A nanobody against ferritin, one mutant at a time

The target is ferritin from Gammaproteobacteria.

Target sequence: MLKTDMIDKLNEQMNLELYSSLLYQQMSAWCSYHSFEGAAAFLRRHAQEEMTHMQRLFDYLTDTGSLPRINAIASPFAEYASLDELFRQTYEHEQLINAKK

Starting nanobody, numbered sequentially along the chain: EVQLVESGGGLVRAGGSLRLSCAASLRSSRYREYRLGWFRQDPGKEREFVAAIYRVFDYASYPDSVKGRFTISKDNARNAVYLQMNNLKPEDTAVYYCAVGNLGARRVEDFDYWGQGTQVTVSS

Predicted structure:
Amino acid sequence: MLKTDMIDKLNEQMNLELYSSLLYQQMSAWCSYHSFEGAAAFLRRHAQEEMTHMQRLFDYLTDTGSLPRINAIASPFAEYASLDELFRQTYEHEQLINAKK
Amino acid sequence: EVQLVESGGGLVRAGGSLRLSCAASLRSSRYREYRLGWFRQDPGKEREFVAAIYRVFDYASYPDSVKGRFTISKDNARNAVYLQMNNLKPEDTAVYYCAVGNLGARRVEDFDYWGQGTQVTVSS
């Protein structure tokens, strides 16, 4: 049995990883729509990697006797002025995620 | 670029309730992923964490001292954050501040923008 504080932190991180996965998936869609196929493929892979991270936390909570809680998530931002702007936001998001550590 | 205005403070007797509001002017897309929160401060002391909620998903955090008595909520369409304070105690007397920080913000130094504060006084 995990301590309550640890359960809360793992659930928080799990939801953060899930949001990141959805954001990168949405960005991939924007890139594909605008025929940036290399960027679309990269972002799709990054979205899948974040989903793997989320799944590991989900599984760890389950394996240790807790019920993982997926919270309501806002729609990811879908409009970008350019590919440069999209990757600037990707970089900023990674900085925000790293500050969480 | 970010302005925060608190309201709803006042004098209340122990056991009473108050609801604080924070109106936020968030104009940049950079802030869509920010954490919104409430802190409080006694004179001569450091600001104390009271509640926080993510803008992009519904996860609220509280210290043990207020858990079960205080509830944070948000209205993203209005860029507003609320703090419902029930069963107030004299120990809850403080200036309450609304704050905005990045997605990973947990401590006072992680929050970038602050309101001017609203006084809450709980008499015995």

The structures and binding effects here are all model predictions, so experiments might tell a different story.

We begin with F57I in the binder's CDR2, and predicted binding is improved. The phenylalanine lies against target residues N15, L16 and I73. Isoleucine keeps N15 and L16 and trades I73 for Y19, while the binder's Y54 gains contact with target L16. Perhaps a smaller hydrophobic side chain lets the loop settle better against this helix. This mutant becomes the current lead.

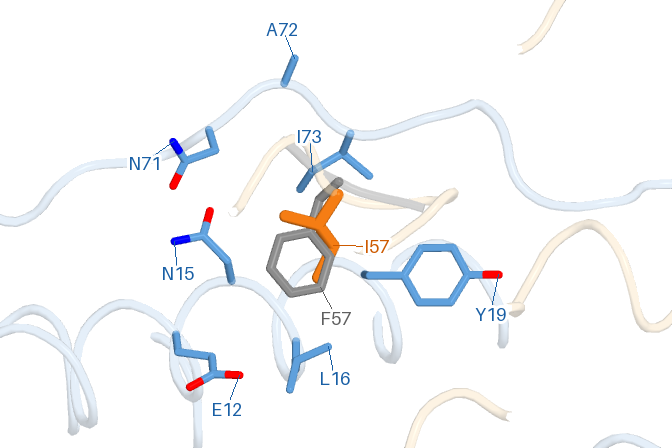
F57I near target N15, L16, Y19 and I73, with the old side chain in gray, the new one in orange and target residues in blue. Dashes in these pictures mark polar contacts in a single prediction; the text goes by what most predictions agree on, which may be fewer bonds.

Next we try G104M in CDR3, which leaves predicted binding about the same. Glycine only grazes target L96 and K100, and methionine rests against K100. That exposed lysine probably offers little surface to bury, and we keep the glycine.

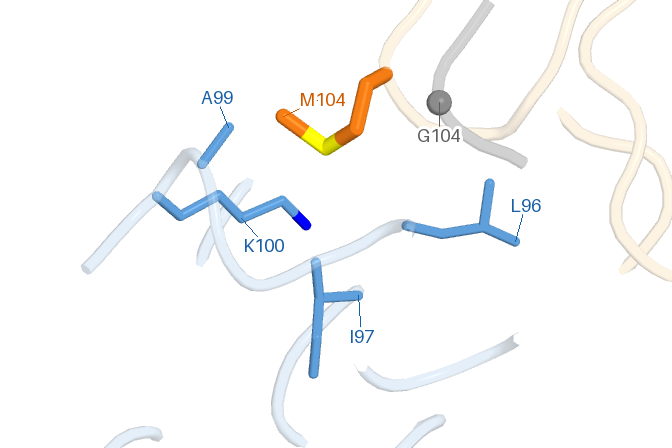
G104M beside target L96, I97, A99 and K100.

With D58L in CDR2, predicted binding is stronger. Both residues use their backbone to hydrogen-bond with target N71 and the backbone of A72, and both sit against A72. The contacts therefore don't explain the gain, though leucine may be a better neighbor for an alanine than a charged group that prefers water. D58L joins the current lead.

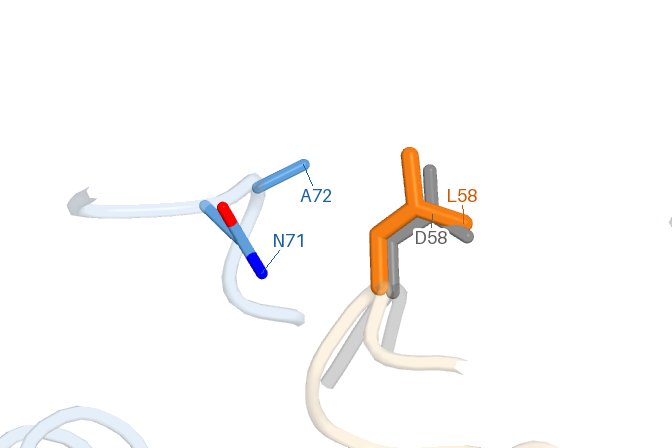
D58L beside target N71 and A72.

Now take R55E and S61Q in CDR2 together with N102L in CDR3. Predicted binding is greatly reduced. In the current lead, R55 brushes target A74, S61 brushes target E12, and N102 lies against target L96. The mutant cannot be placed reliably on ferritin, so we have no new contacts to read and cannot single out a replacement. We keep none of them.

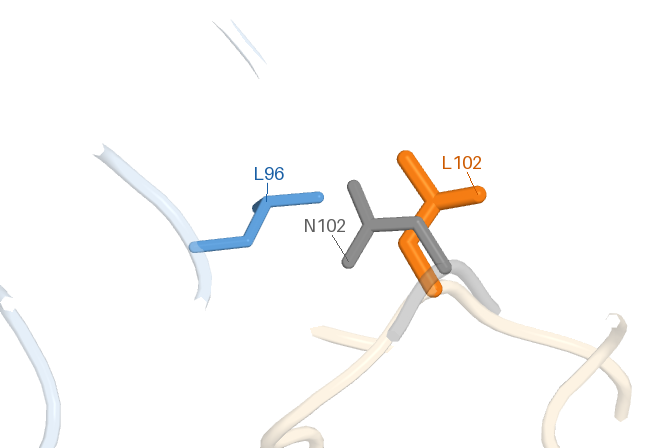
N102L near target L96, with the mutant laid onto the earlier design's pose.

What about R55I on its own? Predicted binding is much weaker. Arginine hardly meets target A74, and isoleucine finds no consistent partner, but the damage appears elsewhere. The binder's E33 loses its hydrogen bond and packing with target Y19, its L103 leaves target L96, and its R30 comes near a like charge, target R88. I would infer that R55 helps hold the binding loops in position, and it stays.

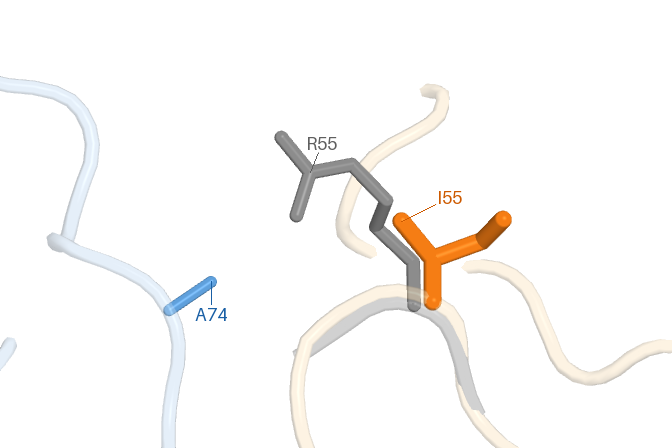
R55I beside target A74.

The next mutant combines R32Y, E33H and L36M in CDR1, and predicted binding is improved. Y32 keeps the arginine's packing on target F77, and hydrogen-bonds to the backbone of target S75 instead of to Q89. H33 holds target Y19 by a hydrogen bond and packing, as glutamate did, but gives up target H93. Position 36 has no lasting target contact either way, and the binder's R106 moves near the like charge of target K100. Rings may suit the aromatic surface of Y19 and F77, although we cannot divide the credit. All three replacements enter the current lead.

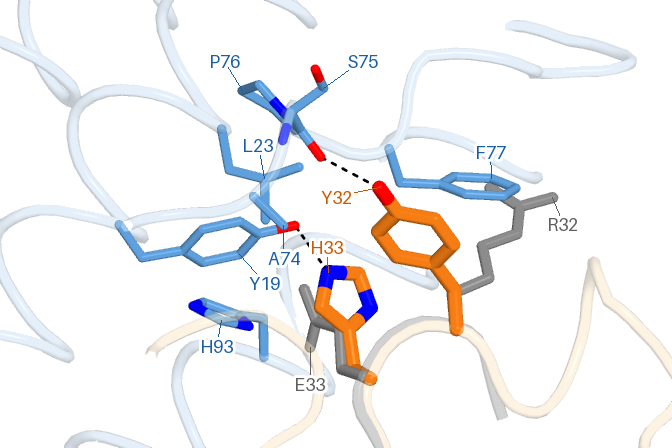
R32Y and E33H near target Y19, S75, F77 and H93.

We then make Y32W and R35P in CDR1, along with R55K in CDR2. Here predicted binding is far weaker. The replacements remove the tyrosine that engages target S75 and F77, the arginine that forms a salt bridge with target E12, and the arginine beside target A74. No trustworthy arrangement of the complex emerges. Proline could distort the backbone, and position 55 has already looked sensitive, but the cause is unresolved. The current lead stands.

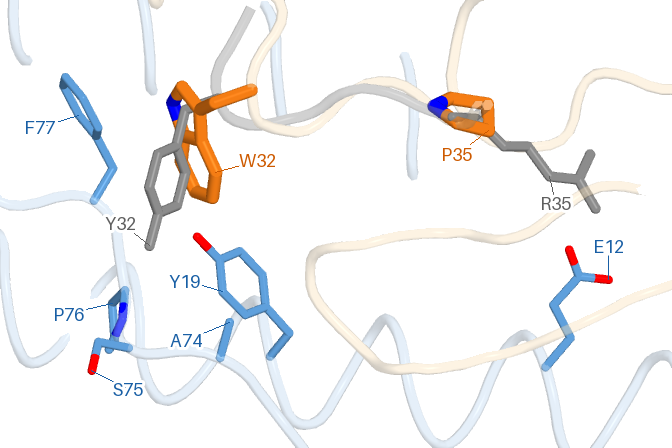
Y32W and R35P near target E12, S75 and F77, with the mutant laid onto the earlier design's pose.

Combining V56I and L58I in CDR2 with L103R in CDR3 sharply reduces predicted binding. Before the change, V56 rests on target Y19, V56 and L58 pair with the target backbone at A74 and A72, and L103 nestles among target L16, L96 and I97. Afterward, the binder's position is uncertain. A charge would plausibly be unwelcome in that hydrophobic patch, but either isoleucine could also be responsible, and we drop all three.

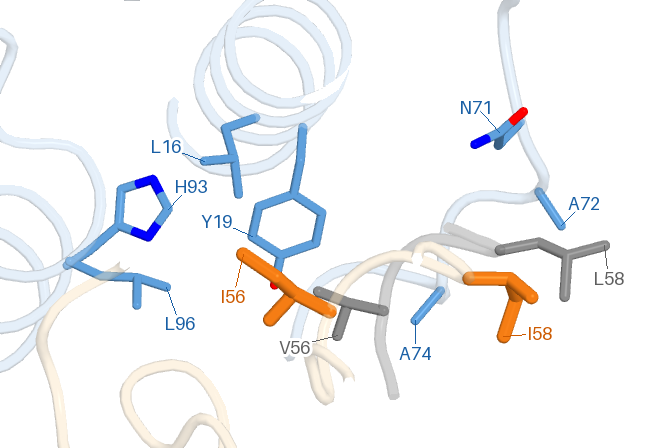
V56I and L58I near target Y19, N71, A72 and A74.

Let us look at V56L alone. Predicted binding is again much weaker. Valine packs against target Y19 while its backbone bonds to target A74, and with leucine the model finds no dependable way to seat the binder. Both this mutant and the one containing V56I add a carbon here, which suggests a tight space. We retain valine.

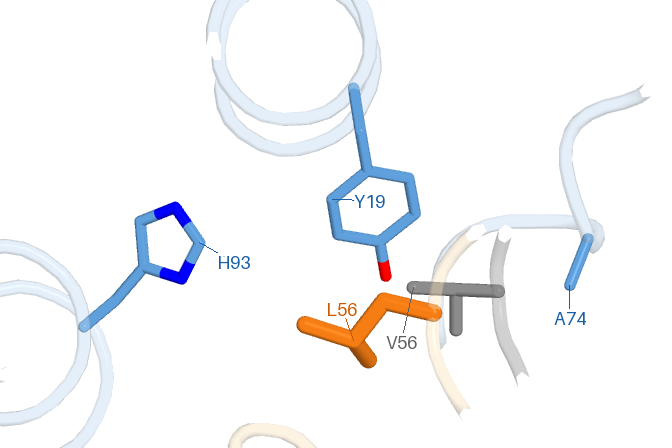
V56L among target Y19, A74 and H93.

For S29E and Y32I in CDR1, with L58F in CDR2, predicted binding is strongly reduced. F58 preserves the leucine's contacts with target N71 and A72. However, E29 loses the serine's light touch on target F77, and I32 gives up target S75 and F77, merely skimming Y19. The binder's H33 also lets go of Y19. The losses point toward CDR1 without isolating a cause, and we leave this mutant behind.

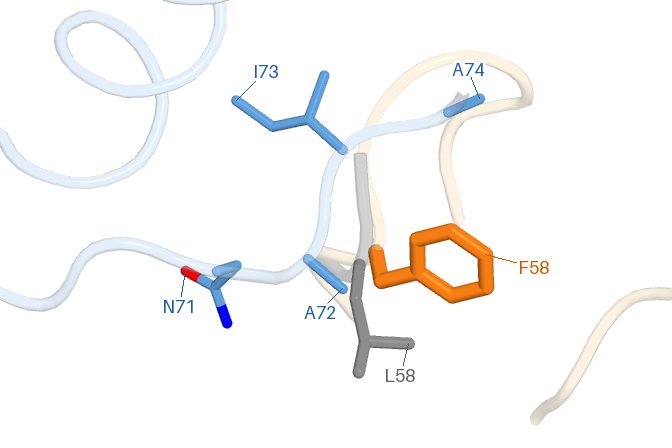
L58F near target N71, A72, I73 and A74.

Back in CDR3, G104R leaves predicted binding essentially unchanged. Where glycine only skirts the target, arginine hydrogen-bonds to the backbone of target Q95 and lies along L96 and A99. The binder's R106 also moves away from target K100. As with methionine, extra contact brings no clear benefit, perhaps because ordering a long side chain costs what it gains. Glycine stays.

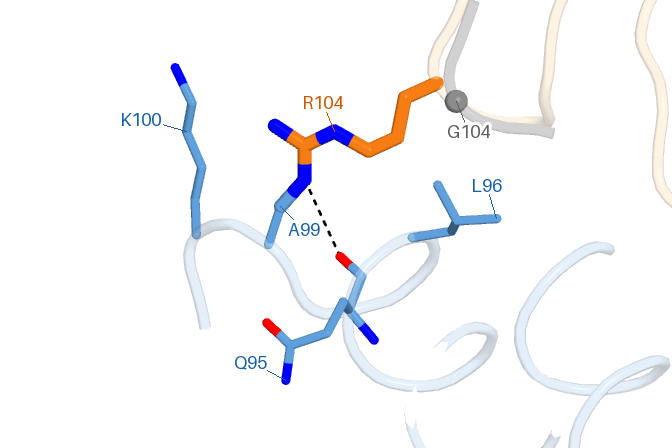
G104R beside target Q95, L96, A99 and K100.

With Y59H in CDR2, we get stronger predicted binding. Tyrosine hydrogen-bonds to the backbone of target D8 and packs against N11 and E12. Histidine gives up N11, keeps E12 and bonds to D8 itself. The binder's V56 also gains packing on target A74, and its framework residue K67 forms a salt bridge with target D5. A compact polar ring seems to fit this acidic stretch well, and Y59H is carried into the current lead.

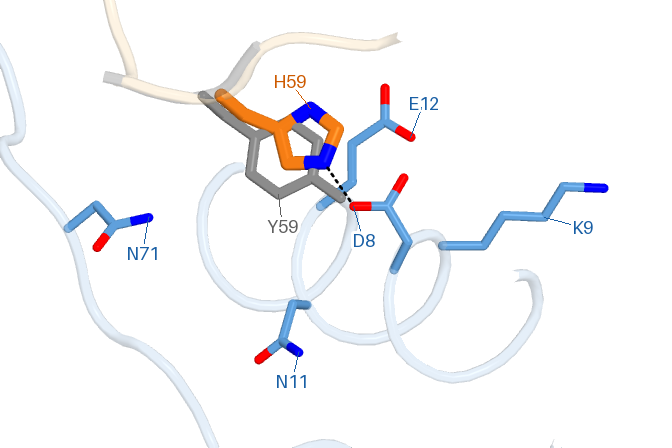
Y59H near target D8, N11 and E12.

Moving to CDR1, we try S29R, and predicted binding is reduced. Serine now lies against target F77. Arginine keeps that contact and adds a hydrogen bond to the backbone of target E79 and a salt bridge with target E85, while the binder's L103 gains target L16 and I97. But the binder's H33 loses target F77, and its K67 loses target D5. Reaching new partners may shift the binder at the expense of existing ones, so we keep serine.

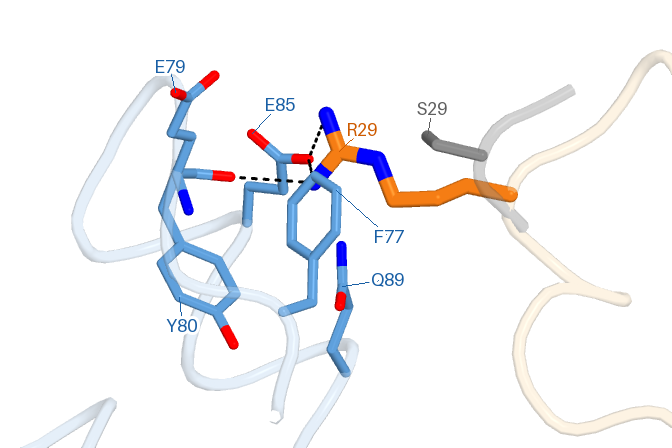
S29R near target F77, E79 and E85.

S61N, in CDR2, makes no real difference to predicted binding. Asparagine turns the serine's faint contact with target E12 into a hydrogen bond, and the binder's H59 and L103 gain packing on target D8 and I97, respectively. Meanwhile, its R35 and R106 lose their salt bridges with E12. It looks like an even exchange of partners around that glutamate, and we do not adopt it.

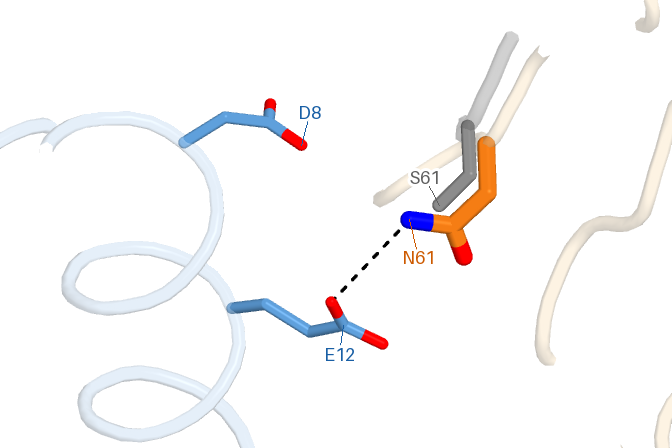
S61N beside target D8 and E12.

Now consider H59K, for which predicted binding is far weaker. Histidine bonds to target D8 and rests on E12, so lysine might seem a natural match for those acids. Yet the mutant has no well-defined placement on the target. Opposite charge is apparently not enough, and the ring's shape may matter. We keep histidine.

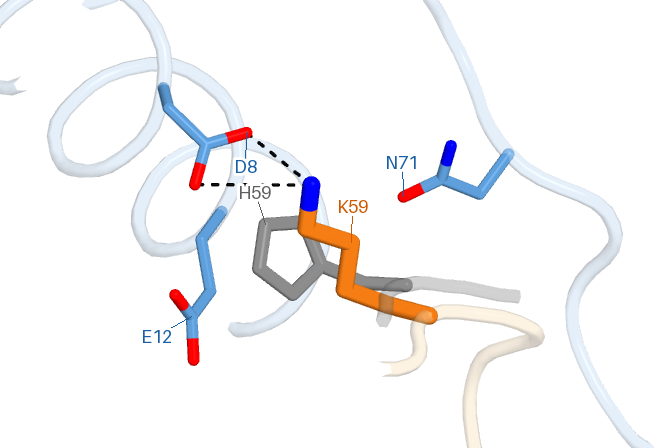
H59K near target D8, E12 and N71.

At the same position, H59I greatly reduces predicted binding. Isoleucine packs against target E12, N15 and N71, but its side chain cannot hydrogen-bond to D8. Although the binder's L103 gains target I97, its H33, V56 and I57 lose packing on target F77, A74 and I73, respectively. Together with tyrosine and lysine, this suggests a preference for a ring that can hydrogen-bond. The current lead is unchanged.

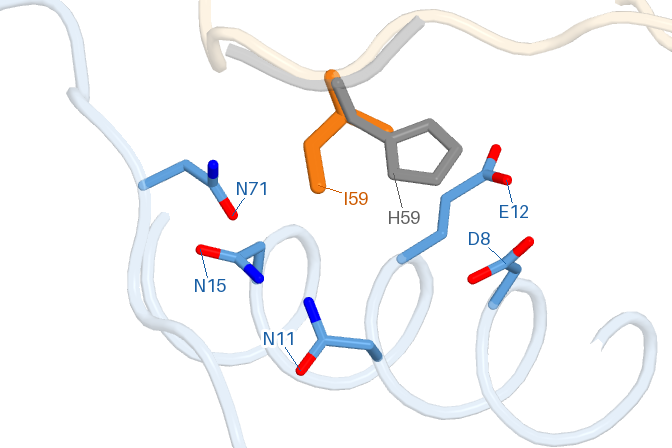
H59I among target D8, E12, N15 and N71.

With Y32E in CDR1, predicted binding is much weaker. The tyrosine's hydrogen bond to the backbone of target S75 disappears, and glutamate makes only glancing contact with target Y19 and F77. The binder's H33 also loses packing on F77, and its V56 on target A74. Tyrosine, and arginine before it, can lie across F77, whereas a shorter acidic side chain probably cannot. Tyrosine remains.

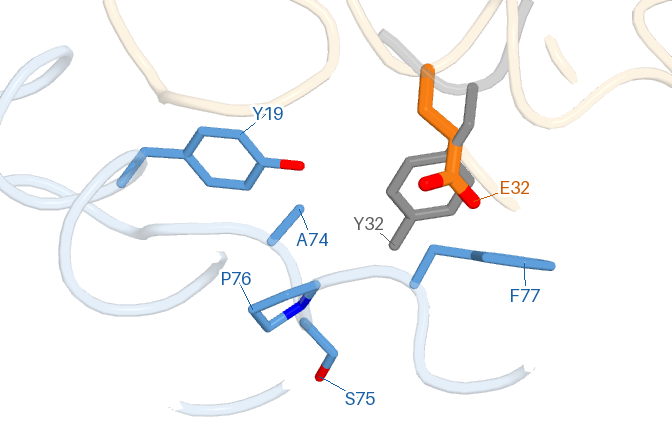
Y32E near target Y19, S75 and F77.

The best design is therefore the one carrying R32Y, E33H, L36M, F57I, D58L and Y59H. Its predicted binding is far stronger than that of the starting nanobody, and its interface is modelled with confidence.

Final sequence: EVQLVESGGGLVRAGGSLRLSCAASLRSSRYYHYRMGWFRQDPGKEREFVAAIYRVILHASYPDSVKGRFTISKDNARNAVYLQMNNLKPEDTAVYYCAVGNLGARRVEDFDYWGQGTQVTVSS

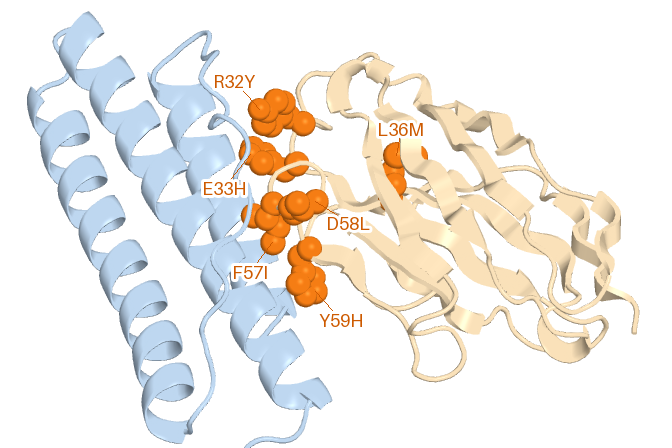
The whole final complex, with the target in pale blue, the binder in pale orange and the side chains that differ from the start as orange spheres.

So what does this ferritin want from a binder? The predictions favor a CDR2 that pairs with the target backbone at A72 and A74 and presents modest hydrophobic side chains: valine at 56 against target Y19, isoleucine at 57 against target N15, L16 and I73, and leucine at 58 against target A72. In CDR1, they favor tyrosine at 32 and histidine at 33, which cover target F77 and Y19 and hydrogen-bond to S75 and Y19.

Along the target's acidic helix, they favor histidine at binder position 59 for D8, with the binder's R35, Y54 and R106 around E12 and its K67 beside D5. The binder's N102 and L103 cover target L96, and its R55 is worth preserving despite making so little contact.

The predictions argue against extra bulk at binder position 56, isoleucine at 55, lysine or isoleucine at 59, and glutamate at 32. Added contacts at 61 and 104 bring no clear gain, and arginine at 29 does harm, so judge each new contact by what happens to the rest of the interface.